Biochemist: The target is a C_GCAxxG_C_C family protein from Desulfovibrionaceae: MSCAQALATTYADLVGLREEQAKALASGFGLGMGRKQTCGALTVALMLSGLAGKGDACASLMDAFEKEMGSTQCAFFVDQFGYSRCRDLLRFVSRQLNERAFG

The starting binder is an antibody Fv: VH: QVQLVQSGAEVKKPGSSVKVSCKSSGGTIRNYFVSWVRQAPGQGLDWMGGIIPVNGMTAYAQKFQGRVTISADIFSNTAYMELNSLTSEDTAVYFCARIGHNDPSDDSHVWGQGTTVTVSS VL: QSALTQPPAVSGTPGQRVTISCSGSDSDDGYSSFNWYQQFPGTAPKLLIYSDNKRPSVVPDRFSGSKSGTSASLAISGLQSEDEAEYYCAAWDLRIEAKVFGGGTQLTVL

This is the structural model for those sequences.
Amino acid sequence: MSCAQALATTYADLVGLREEQAKALASGFGLGMGRKQTCGALTVALMLSGLAGKGDACASLMDAFEKEMGSTQCAFFVDQFGYSRCRDLLRFVSRQLNERAFG
Amino acid sequence: QVQLVQSGAEVKKPGSSVKVSCKSSGGTIRNYFVSWVRQAPGQGLDWMGGIIPVNGMTAYAQKFQGRVTISADIFSNTAYMELNSLTSEDTAVYFCARIGHNDPSDDSHVWGQGTTVTVSS
Amino acid sequence: QSALTQPPAVSGTPGQRVTISCSGSDSDDGYSSFNWYQQFPGTAPKLLIYSDNKRPSVVPDRFSGSKSGTSASLAISGLQSEDEAEYYCAAWDLRIEAKVFGGGTQLTVL
Repeated sequence: MSCAQALATTYADLVGLREEQAKALASGFGLGMGRKQTCGALTVALMLSGLAGKGDACASLMDAFEKEMGSTQCAFFVDQFGYSRCRDLLRFVSRQLNERAFG
Repeated sequence: QVQLVQSGAEVKKPGSSVKVSCKSSGGTIRNYFVSWVRQAPGQGLDWMGGIIPVNGMTAYAQKFQGRVTISADIFSNTAYMELNSLTSEDTAVYFCARIGHNDPSDDSHVWGQGTTVTVSS
Repeated sequence: QSALTQPPAVSGTPGQRVTISCSGSDSDDGYSSFNWYQQFPGTAPKLLIYSDNKRPSVVPDRFSGSKSGTSASLAISGLQSEDEAEYYCAAWDLRIEAKVFGGGTQLTVL
């Protein structure tokens, strides 16, 4: 299960998704949508924010992620750290979700 | 225009330490990866590690683990590399580089001029 | 050792197309994206190619990169005397969790 799918299943109940729906929706976002683009955890966080009725905060979440983590792009992290920092990115994103949509 | 200016050449004795600075002007290092790469005379490029200054996230090559400390000071816009327990095999030119994110422009991948460190007895 | 293997030297004449290979180990699970760097004597390296095949805007389009499996290739078309330099490939090695550089290729323009 990818980092994106793990995040989606963690919040599935809070946004009215079944676990298999959350996994399916998140399945395309791993490895920056397969192209090392926008981090999958961040993309899933945007999706969950929308389902929670907080979709209007998406730009500010993108800005916060770039400001505090360095880049929204998977390639930035993979090219400097491999996959060793995925947990740190997930932890940041979970904190942002809890503060912005679910707190 | 972004420039990285490194500290001057150093001559060191075996067993000592060196700390090389890398100051950025014309652009911040805050949300970039600042990488350190060295090159021994007549040899290729050897990656040492790097840091994202804003969050302190670091990476180190295993061969330097325990001997190298990479740090940054956002307020002075300066990154540092300190290498301890020097031997003659550490004689090299040490480069810093500020590595950007998704869309490299002229300012997204910038290298310092290099700092020559000579370790001799 | 997960070093990337490059030929030590390549030569060409002005106007030709030359390629420089970069071969990874068959024994590991792979590398991240490949970058290519150009280095003139006494100067810092310069980025030519990132993300396997992308080029910074300041780099002429006669430089191109490609990837196949654990191998990468840099191509230089319309070779010029100013292209005489050392060229390095680099990637994140996922097995040893470090950035690795190839040994370098000296390009001579005859």

Where do they meet?

Structural biologist: The structures and outcomes here are computed: plausible predictions, unconfirmed by measurement. H: and L: mark the antibody's heavy and light chains, each numbered sequentially; unprefixed residues are the target's.

The site is mostly helical. H:Phe33, H:Ile52 and H:Met57 cover an aromatic patch around Phe76 and Phe81. On one flank, H:Arg30 forms a salt bridge with Glu68; on the other, the light chain reaches Lys36 and the stretch from Asp79 to Tyr83.

Biochemist: H:Thr58 hydrogen-bonds to Arg85 through its backbone. What does H:Thr58→Ser do?

Structural biologist: It is expected to help, so this candidate becomes the template, the design that further mutations build on. The backbone bond survives, while H:Asn102 leaves Gln73. Neither explains the gain.

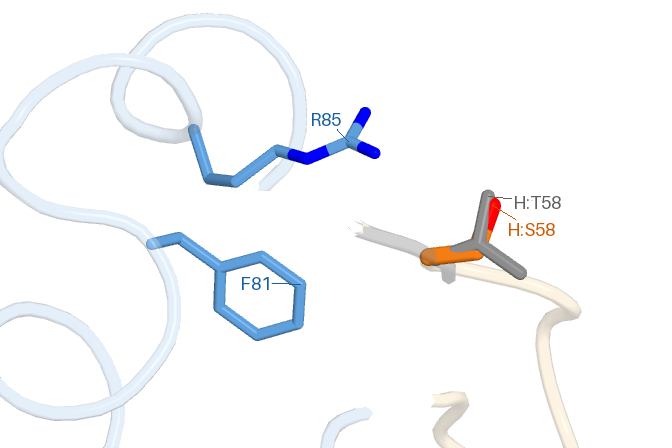
H:Thr58→Ser beside Phe81 and Arg85, with the old side chain gray, the new one orange and target residues blue. Here and below, any dashes link polar atoms that lie close in one sampled model; the text follows the consensus of the predictions, so the two can differ.

Biochemist: And L:Tyr31→His, at a CDR-L1 position with no steady contact?

Structural biologist: Predicted affinity is lower, and the template stays. Histidine meets the target's Leu31 and bonds to Lys36 through its backbone, but H:Asn31 loses its hydrogen bond to the Glu66 backbone. The cause is unclear.

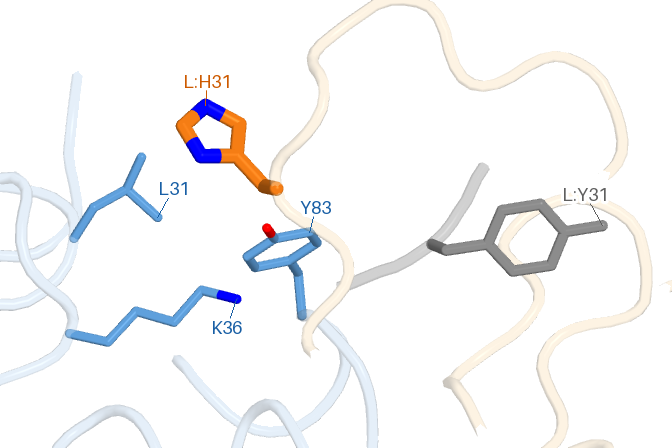
L:Tyr31→His near Leu31, Lys36 and Tyr83, with the old binder laid onto the new pose.

Biochemist: What about H:Asn31→Lys, H:Ile52→Val, H:Ser58→Arg and L:Ser32→Tyr together? H:Asn31 bonds to Glu66, H:Ile52 rests on Phe76 and Phe81, H:Ser58 bonds to Arg85, and L:Ser32 grazes Lys36, Val78 and Asp79.

Structural biologist: The set is computed to be unfavorable and is dropped. Lysine pairs with Glu66, valine keeps both phenylalanines, and tyrosine lies against Leu31, Lys36 and Val78. Arginine loses the Arg85 bond and may repel that residue, though no mutation is isolated.

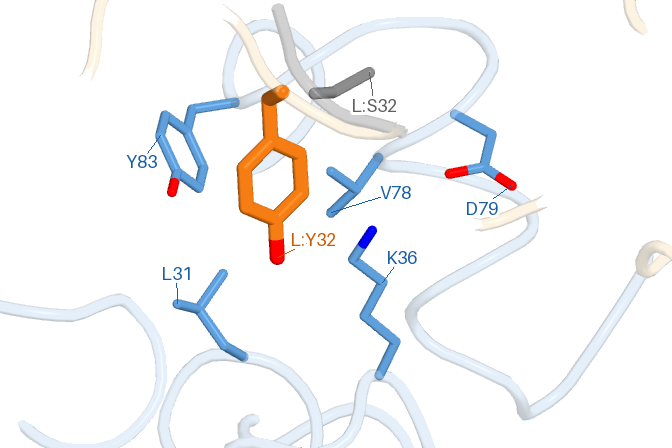
L:Ser32→Tyr among Leu31, Lys36, Val78, Asp79 and Tyr83.

Biochemist: In CDR-H2, H:Met57 lies against Phe77, Phe81 and Arg85. How does H:Met57→Val fare?

Structural biologist: The modelled interaction gets far weaker, so methionine stays. The antibody can no longer be placed reliably. Short, branched valine probably cannot reach across the aromatic patch as flexible methionine does.

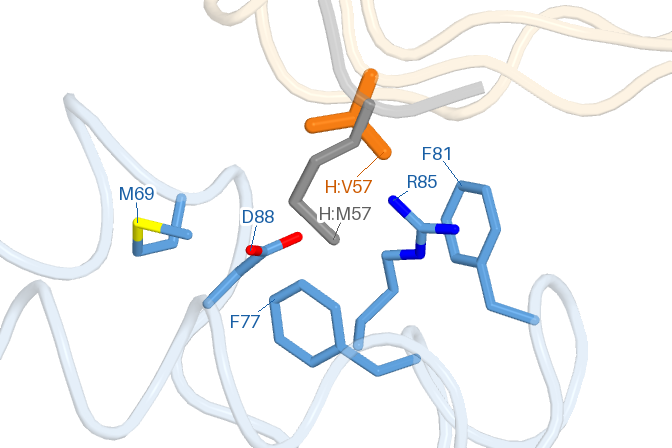
H:Met57→Val with Met69, Phe77, Phe81, Arg85 and Asp88.

Biochemist: In CDR-L3, L:Trp92 covers Gln80, Phe81 and Gly82, and L:Leu94 touches Tyr83. What of L:Trp92→Leu with L:Leu94→Phe?

Structural biologist: Predicted affinity is about the same, and the template stands. Leucine adds Asp79 and phenylalanine adds Val78 and Gly82, while H:Asn31 loses its Glu66 bond. This surface seems to accept different hydrophobic shapes.

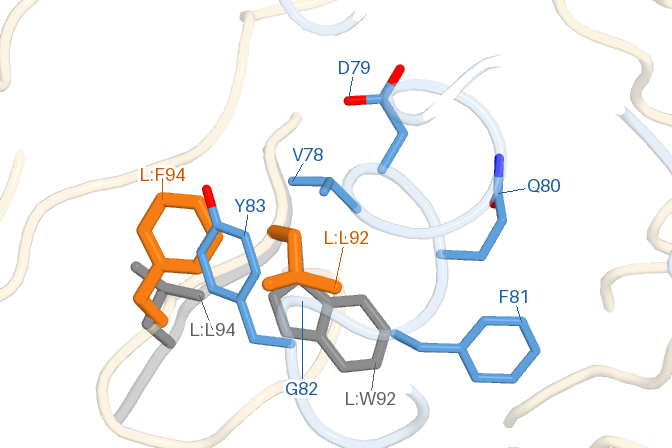
L:Trp92→Leu and L:Leu94→Phe along Val78 to Tyr83.

Biochemist: H:Ile99, in CDR-H3, only brushes Phe76 and Gln80. And H:Ile99→Tyr?

Structural biologist: The modelled interface deteriorates, so isoleucine remains. Tyrosine bonds to Asp79 and leans on Gln80, and H:Asn102 bonds to Ser71, but H:Asn31 releases Glu66. The ring may disturb the fit of the loops.

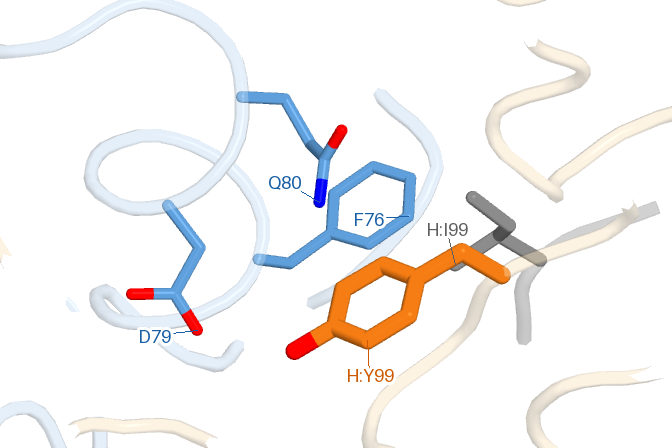
H:Ile99→Tyr near Phe76, Asp79 and Gln80.

Biochemist: Consider H:Asn31→Asp, H:Tyr32→Ile, L:Ser32→Tyr and L:Ser33→Lys. H:Asn31 has its Glu66 bond, H:Tyr32 has no regular partner, and both serines skim Lys36 and Asp79.

Structural biologist: That is expected to hurt badly, and none is kept. No dependable pose emerges. Aspartate near Glu66 and lysine near Lys36 could each cause repulsion, but their effects cannot be separated from the rest.

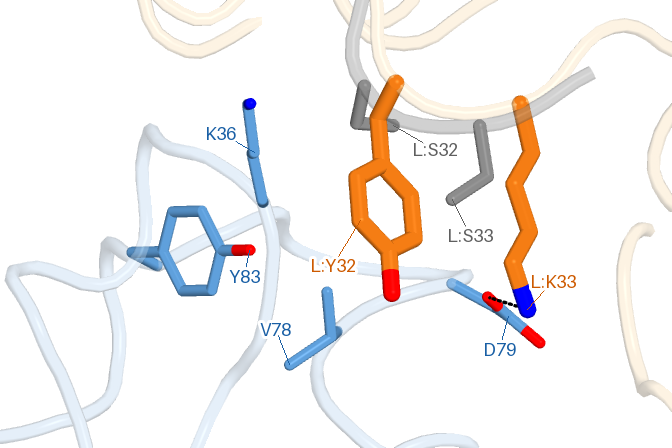
L:Ser32→Tyr and L:Ser33→Lys with Lys36, Val78, Asp79 and Tyr83.

Biochemist: What about H:Arg30→Lys with H:Asn31→Leu? The arginine holds Glu68 and the Lys67 backbone, the asparagine the Glu66 backbone.

Structural biologist: The modelled interaction gets weaker, and the pair is discarded. Leucine touches Lys67 and Gly70, but lysine holds nothing steadily, and H:Val54 leaves Glu68. Charge alone may not replace arginine's forked group, which can engage several partners.

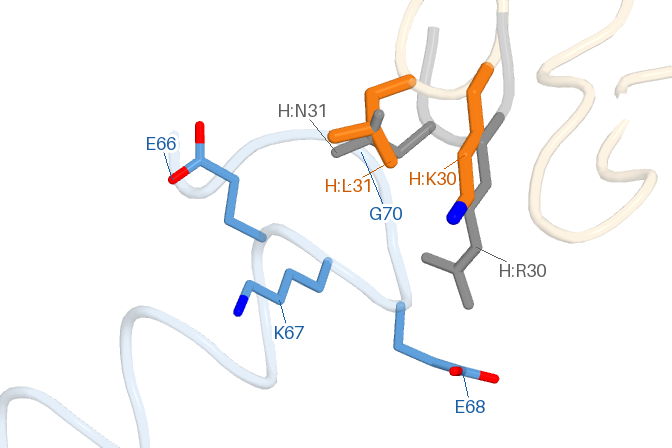
H:Arg30→Lys and H:Asn31→Leu beside Glu66, Lys67, Glu68 and Gly70.

Biochemist: And H:Tyr32→Ile with H:Ile99→Thr? The tyrosine has no lasting contact, and the isoleucine just reaches Phe76 and Gln80.

Structural biologist: Predicted affinity is far lower; the template is unchanged. H:Ile32 grazes Phe76, H:Thr99 grazes Gln80, and H:Asn31 loses its bond. Such small contact changes hardly explain the drop, so one or both original residues may support loop shape.

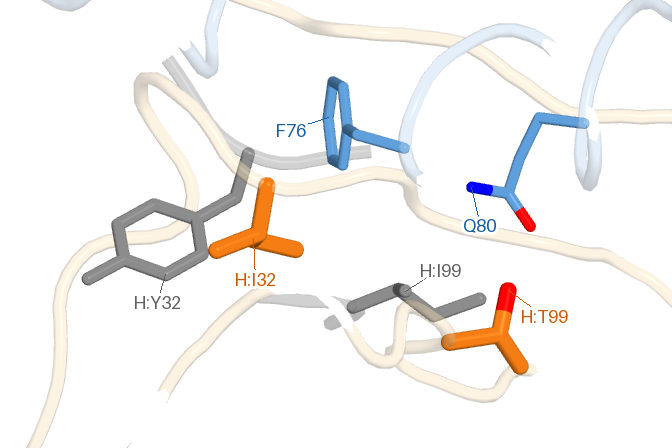
H:Tyr32→Ile and H:Ile99→Thr near Phe76 and Gln80.

Biochemist: Take H:Asn31→Ser, H:His101→Asp, L:Tyr31→His and L:Ser32→Val. Both heavy-chain residues bond to Glu66, and H:His101 also touches Ser71. The light-chain pair makes little contact.

Structural biologist: The modelled interface improves, and this candidate becomes the template. H:Ser31 bonds to the Lys67 backbone and L:Val32 meets Tyr83. L:Ser33 settles against Val78 and Asp79, and L:Ser51 bonds to Asp79. The closer light-chain fit may outweigh having H:Asp101 near the similarly charged Glu66, but the credit belongs to the group.

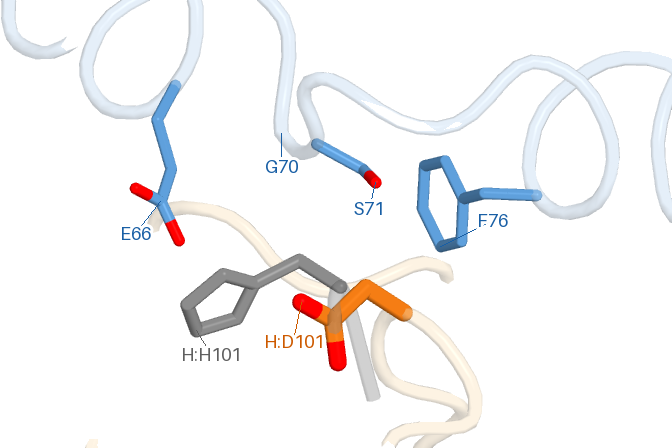
H:His101→Asp with Glu66, Gly70, Ser71 and Phe76.

Biochemist: H:Asn102 now hydrogen-bonds to Asp79. What does H:Asn102→Asp do?

Structural biologist: It is computed to be roughly neutral and is not adopted. Aspartate finds no stable partner, which suggests that the Asp79 bond contributes little.

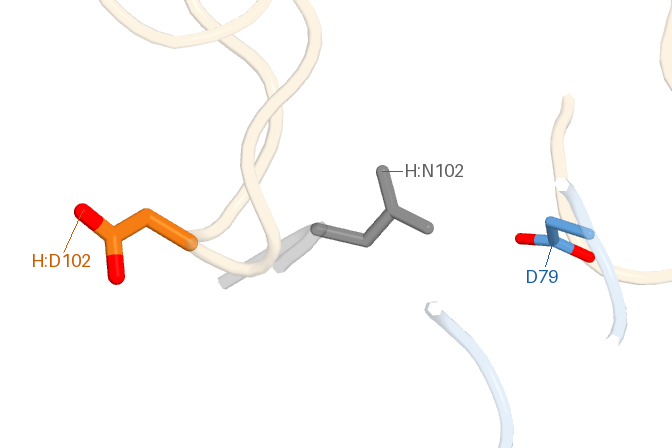
H:Asn102→Asp beside Asp79.

Biochemist: How about L:Asp52→Asn with L:Trp92→Leu? The CDR-L2 aspartate forms a salt bridge with Lys36, and the tryptophan covers Gln80 to Gly82.

Structural biologist: Predicted affinity is higher, and both enter the template. The salt bridge goes, and leucine keeps Phe81 and Gly82. Elsewhere, H:Ile52 gains Phe77, H:Asn55 bonds to the Met69 backbone, and H:Ser31 trades Lys67 for Gly70. Despite other lost contacts with Lys67 and Val78, the pair may let CDR-H2 sit more snugly.

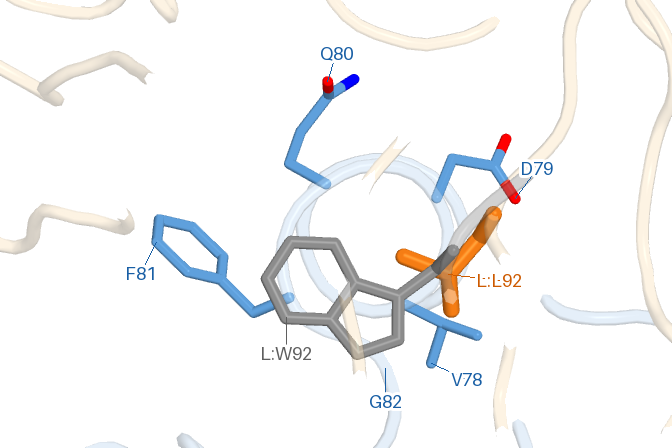
L:Trp92→Leu along Val78 to Gly82.

Biochemist: And H:Pro104→Asp with L:Leu94→Phe? The proline has no consistent contact; the leucine rests on Tyr83.

Structural biologist: The modelled interaction is about as strong as before, so the template holds. Aspartate stays unengaged, phenylalanine adds Val78 and Gly82, and L:Glu97 reaches Tyr83 and Ser84. Broader contact here brings no evident benefit.

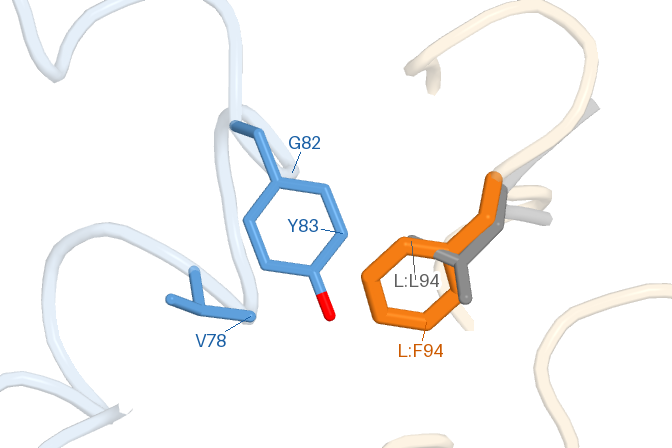
L:Leu94→Phe with Val78, Gly82 and Tyr83.

Biochemist: H:Asp101, near Glu66, now bonds to Ser71 and touches Phe76, while L:Ser33 bonds to Lys36. What of H:Asp101→His with L:Ser33→Trp?

Structural biologist: They are expected to hurt and are left out. Histidine keeps Ser71 and Phe76 and adds Gln73; tryptophan lies against Lys36 and Val78. However, H:Arg30 and H:Asn55 lose their bonds to Glu68, and H:Phe33 leaves Phe76. Added bulk may shift the antibody off those anchors.

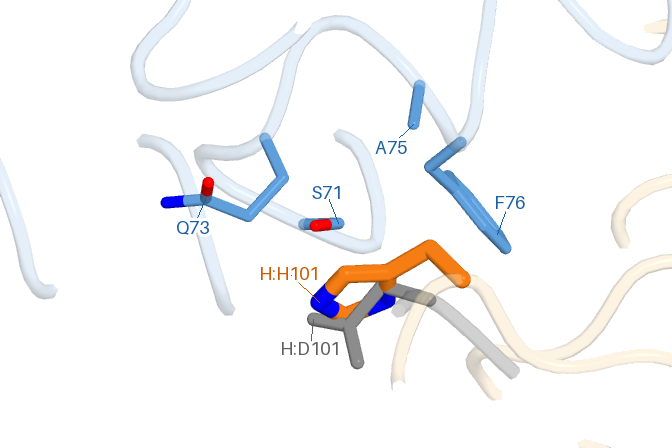
H:Asp101→His near Ser71, Gln73, Ala75 and Phe76.

Biochemist: Consider H:Ile52→Tyr, H:Ile99→Leu, H:Gly100→Pro and L:Ser33→Glu. H:Ile52 contacts Phe76, Phe77 and Phe81, both CDR-H3 residues brush Phe76, and L:Ser33 bonds to Lys36.

Structural biologist: This candidate is computed to be strongly unfavorable and is set aside. Its placement is too uncertain to assign contacts. Tyrosine might crowd the aromatic patch, or proline might distort CDR-H3.

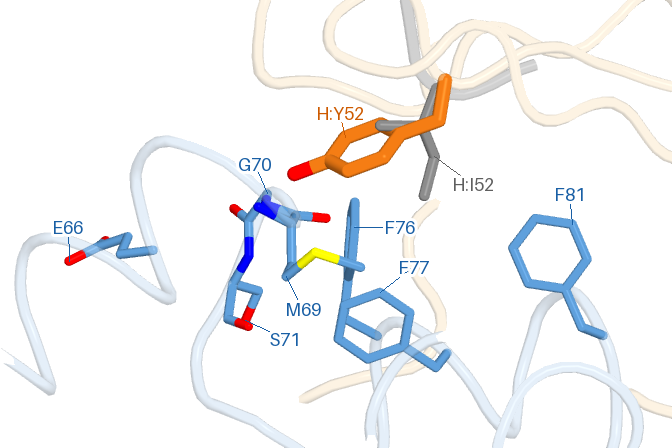
H:Ile52→Tyr laid onto the earlier design's pose, near Met69, Phe76, Phe77 and Phe81.

Biochemist: And H:Ser105→Asp, at a CDR-H3 position without a steady partner?

Structural biologist: The modelled interface deteriorates, so serine stays. Aspartate has no steady partner either, yet H:Ile52 loses Phe77, L:Asp29 loses its Tyr83 bond, and L:His31 leaves the target's Leu31. The effect looks indirect, perhaps through loop shape or charge.

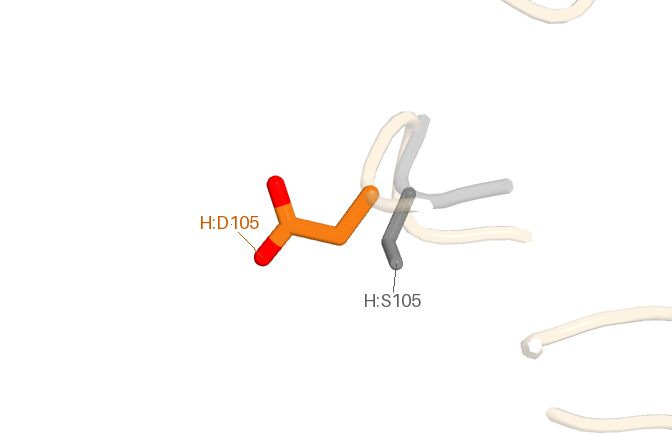
H:Ser105→Asp, with no target residue close enough to draw.

Biochemist: Which design comes out best overall?

Structural biologist: The template carrying H:Asn31→Ser, H:Thr58→Ser, H:His101→Asp, L:Tyr31→His, L:Ser32→Val, L:Asp52→Asn and L:Trp92→Leu. Its predicted affinity is far higher than the starting design's, with moderate confidence in the interface. Its sequence is: VH: QVQLVQSGAEVKKPGSSVKVSCKSSGGTIRSYFVSWVRQAPGQGLDWMGGIIPVNGMSAYAQKFQGRVTISADIFSNTAYMELNSLTSEDTAVYFCARIGDNDPSDDSHVWGQGTTVTVSS VL: QSALTQPPAVSGTPGQRVTISCSGSDSDDGHVSFNWYQQFPGTAPKLLIYSNNKRPSVVPDRFSGSKSGTSASLAISGLQSEDEAEYYCAALDLRIEAKVFGGGTQLTVL

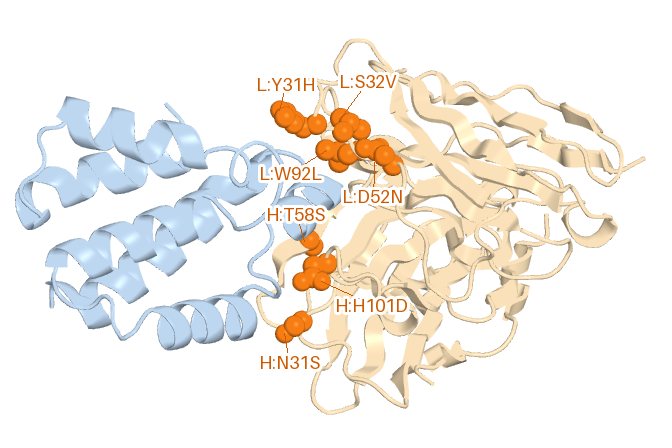
The final complex, with the target pale blue, the binder pale orange and side chains that differ from the start as orange spheres.

Biochemist: So what does this target want from a binder?

Structural biologist: The predictions favor hydrophobic cover over Phe76, Phe77 and Phe81, supplied by aromatic H:Phe33, aliphatic H:Ile52 and long, flexible H:Met57. Only the methionine's importance is supported by a mutation made alone. Around that core they favor polar anchors: H:Arg30 on Glu68, H:Asn55 on the Glu68 and Met69 backbone, and H:Asp101 on Ser71. In the light chain, small, polar L:Ser33 suits Lys36, and L:Leu92 and L:Leu94 suffice against Phe81 to Tyr83.

They argue against shortening H:Met57, putting tyrosine at H:Ile99 or making H:Ser105 acidic. Replacing H:Arg30, H:Tyr32 or H:Ile52 also looks risky, though that evidence comes only from combinations. Extra contacts at the rim seem worthwhile only if the heavy chain keeps its fit on the aromatic patch and Glu68.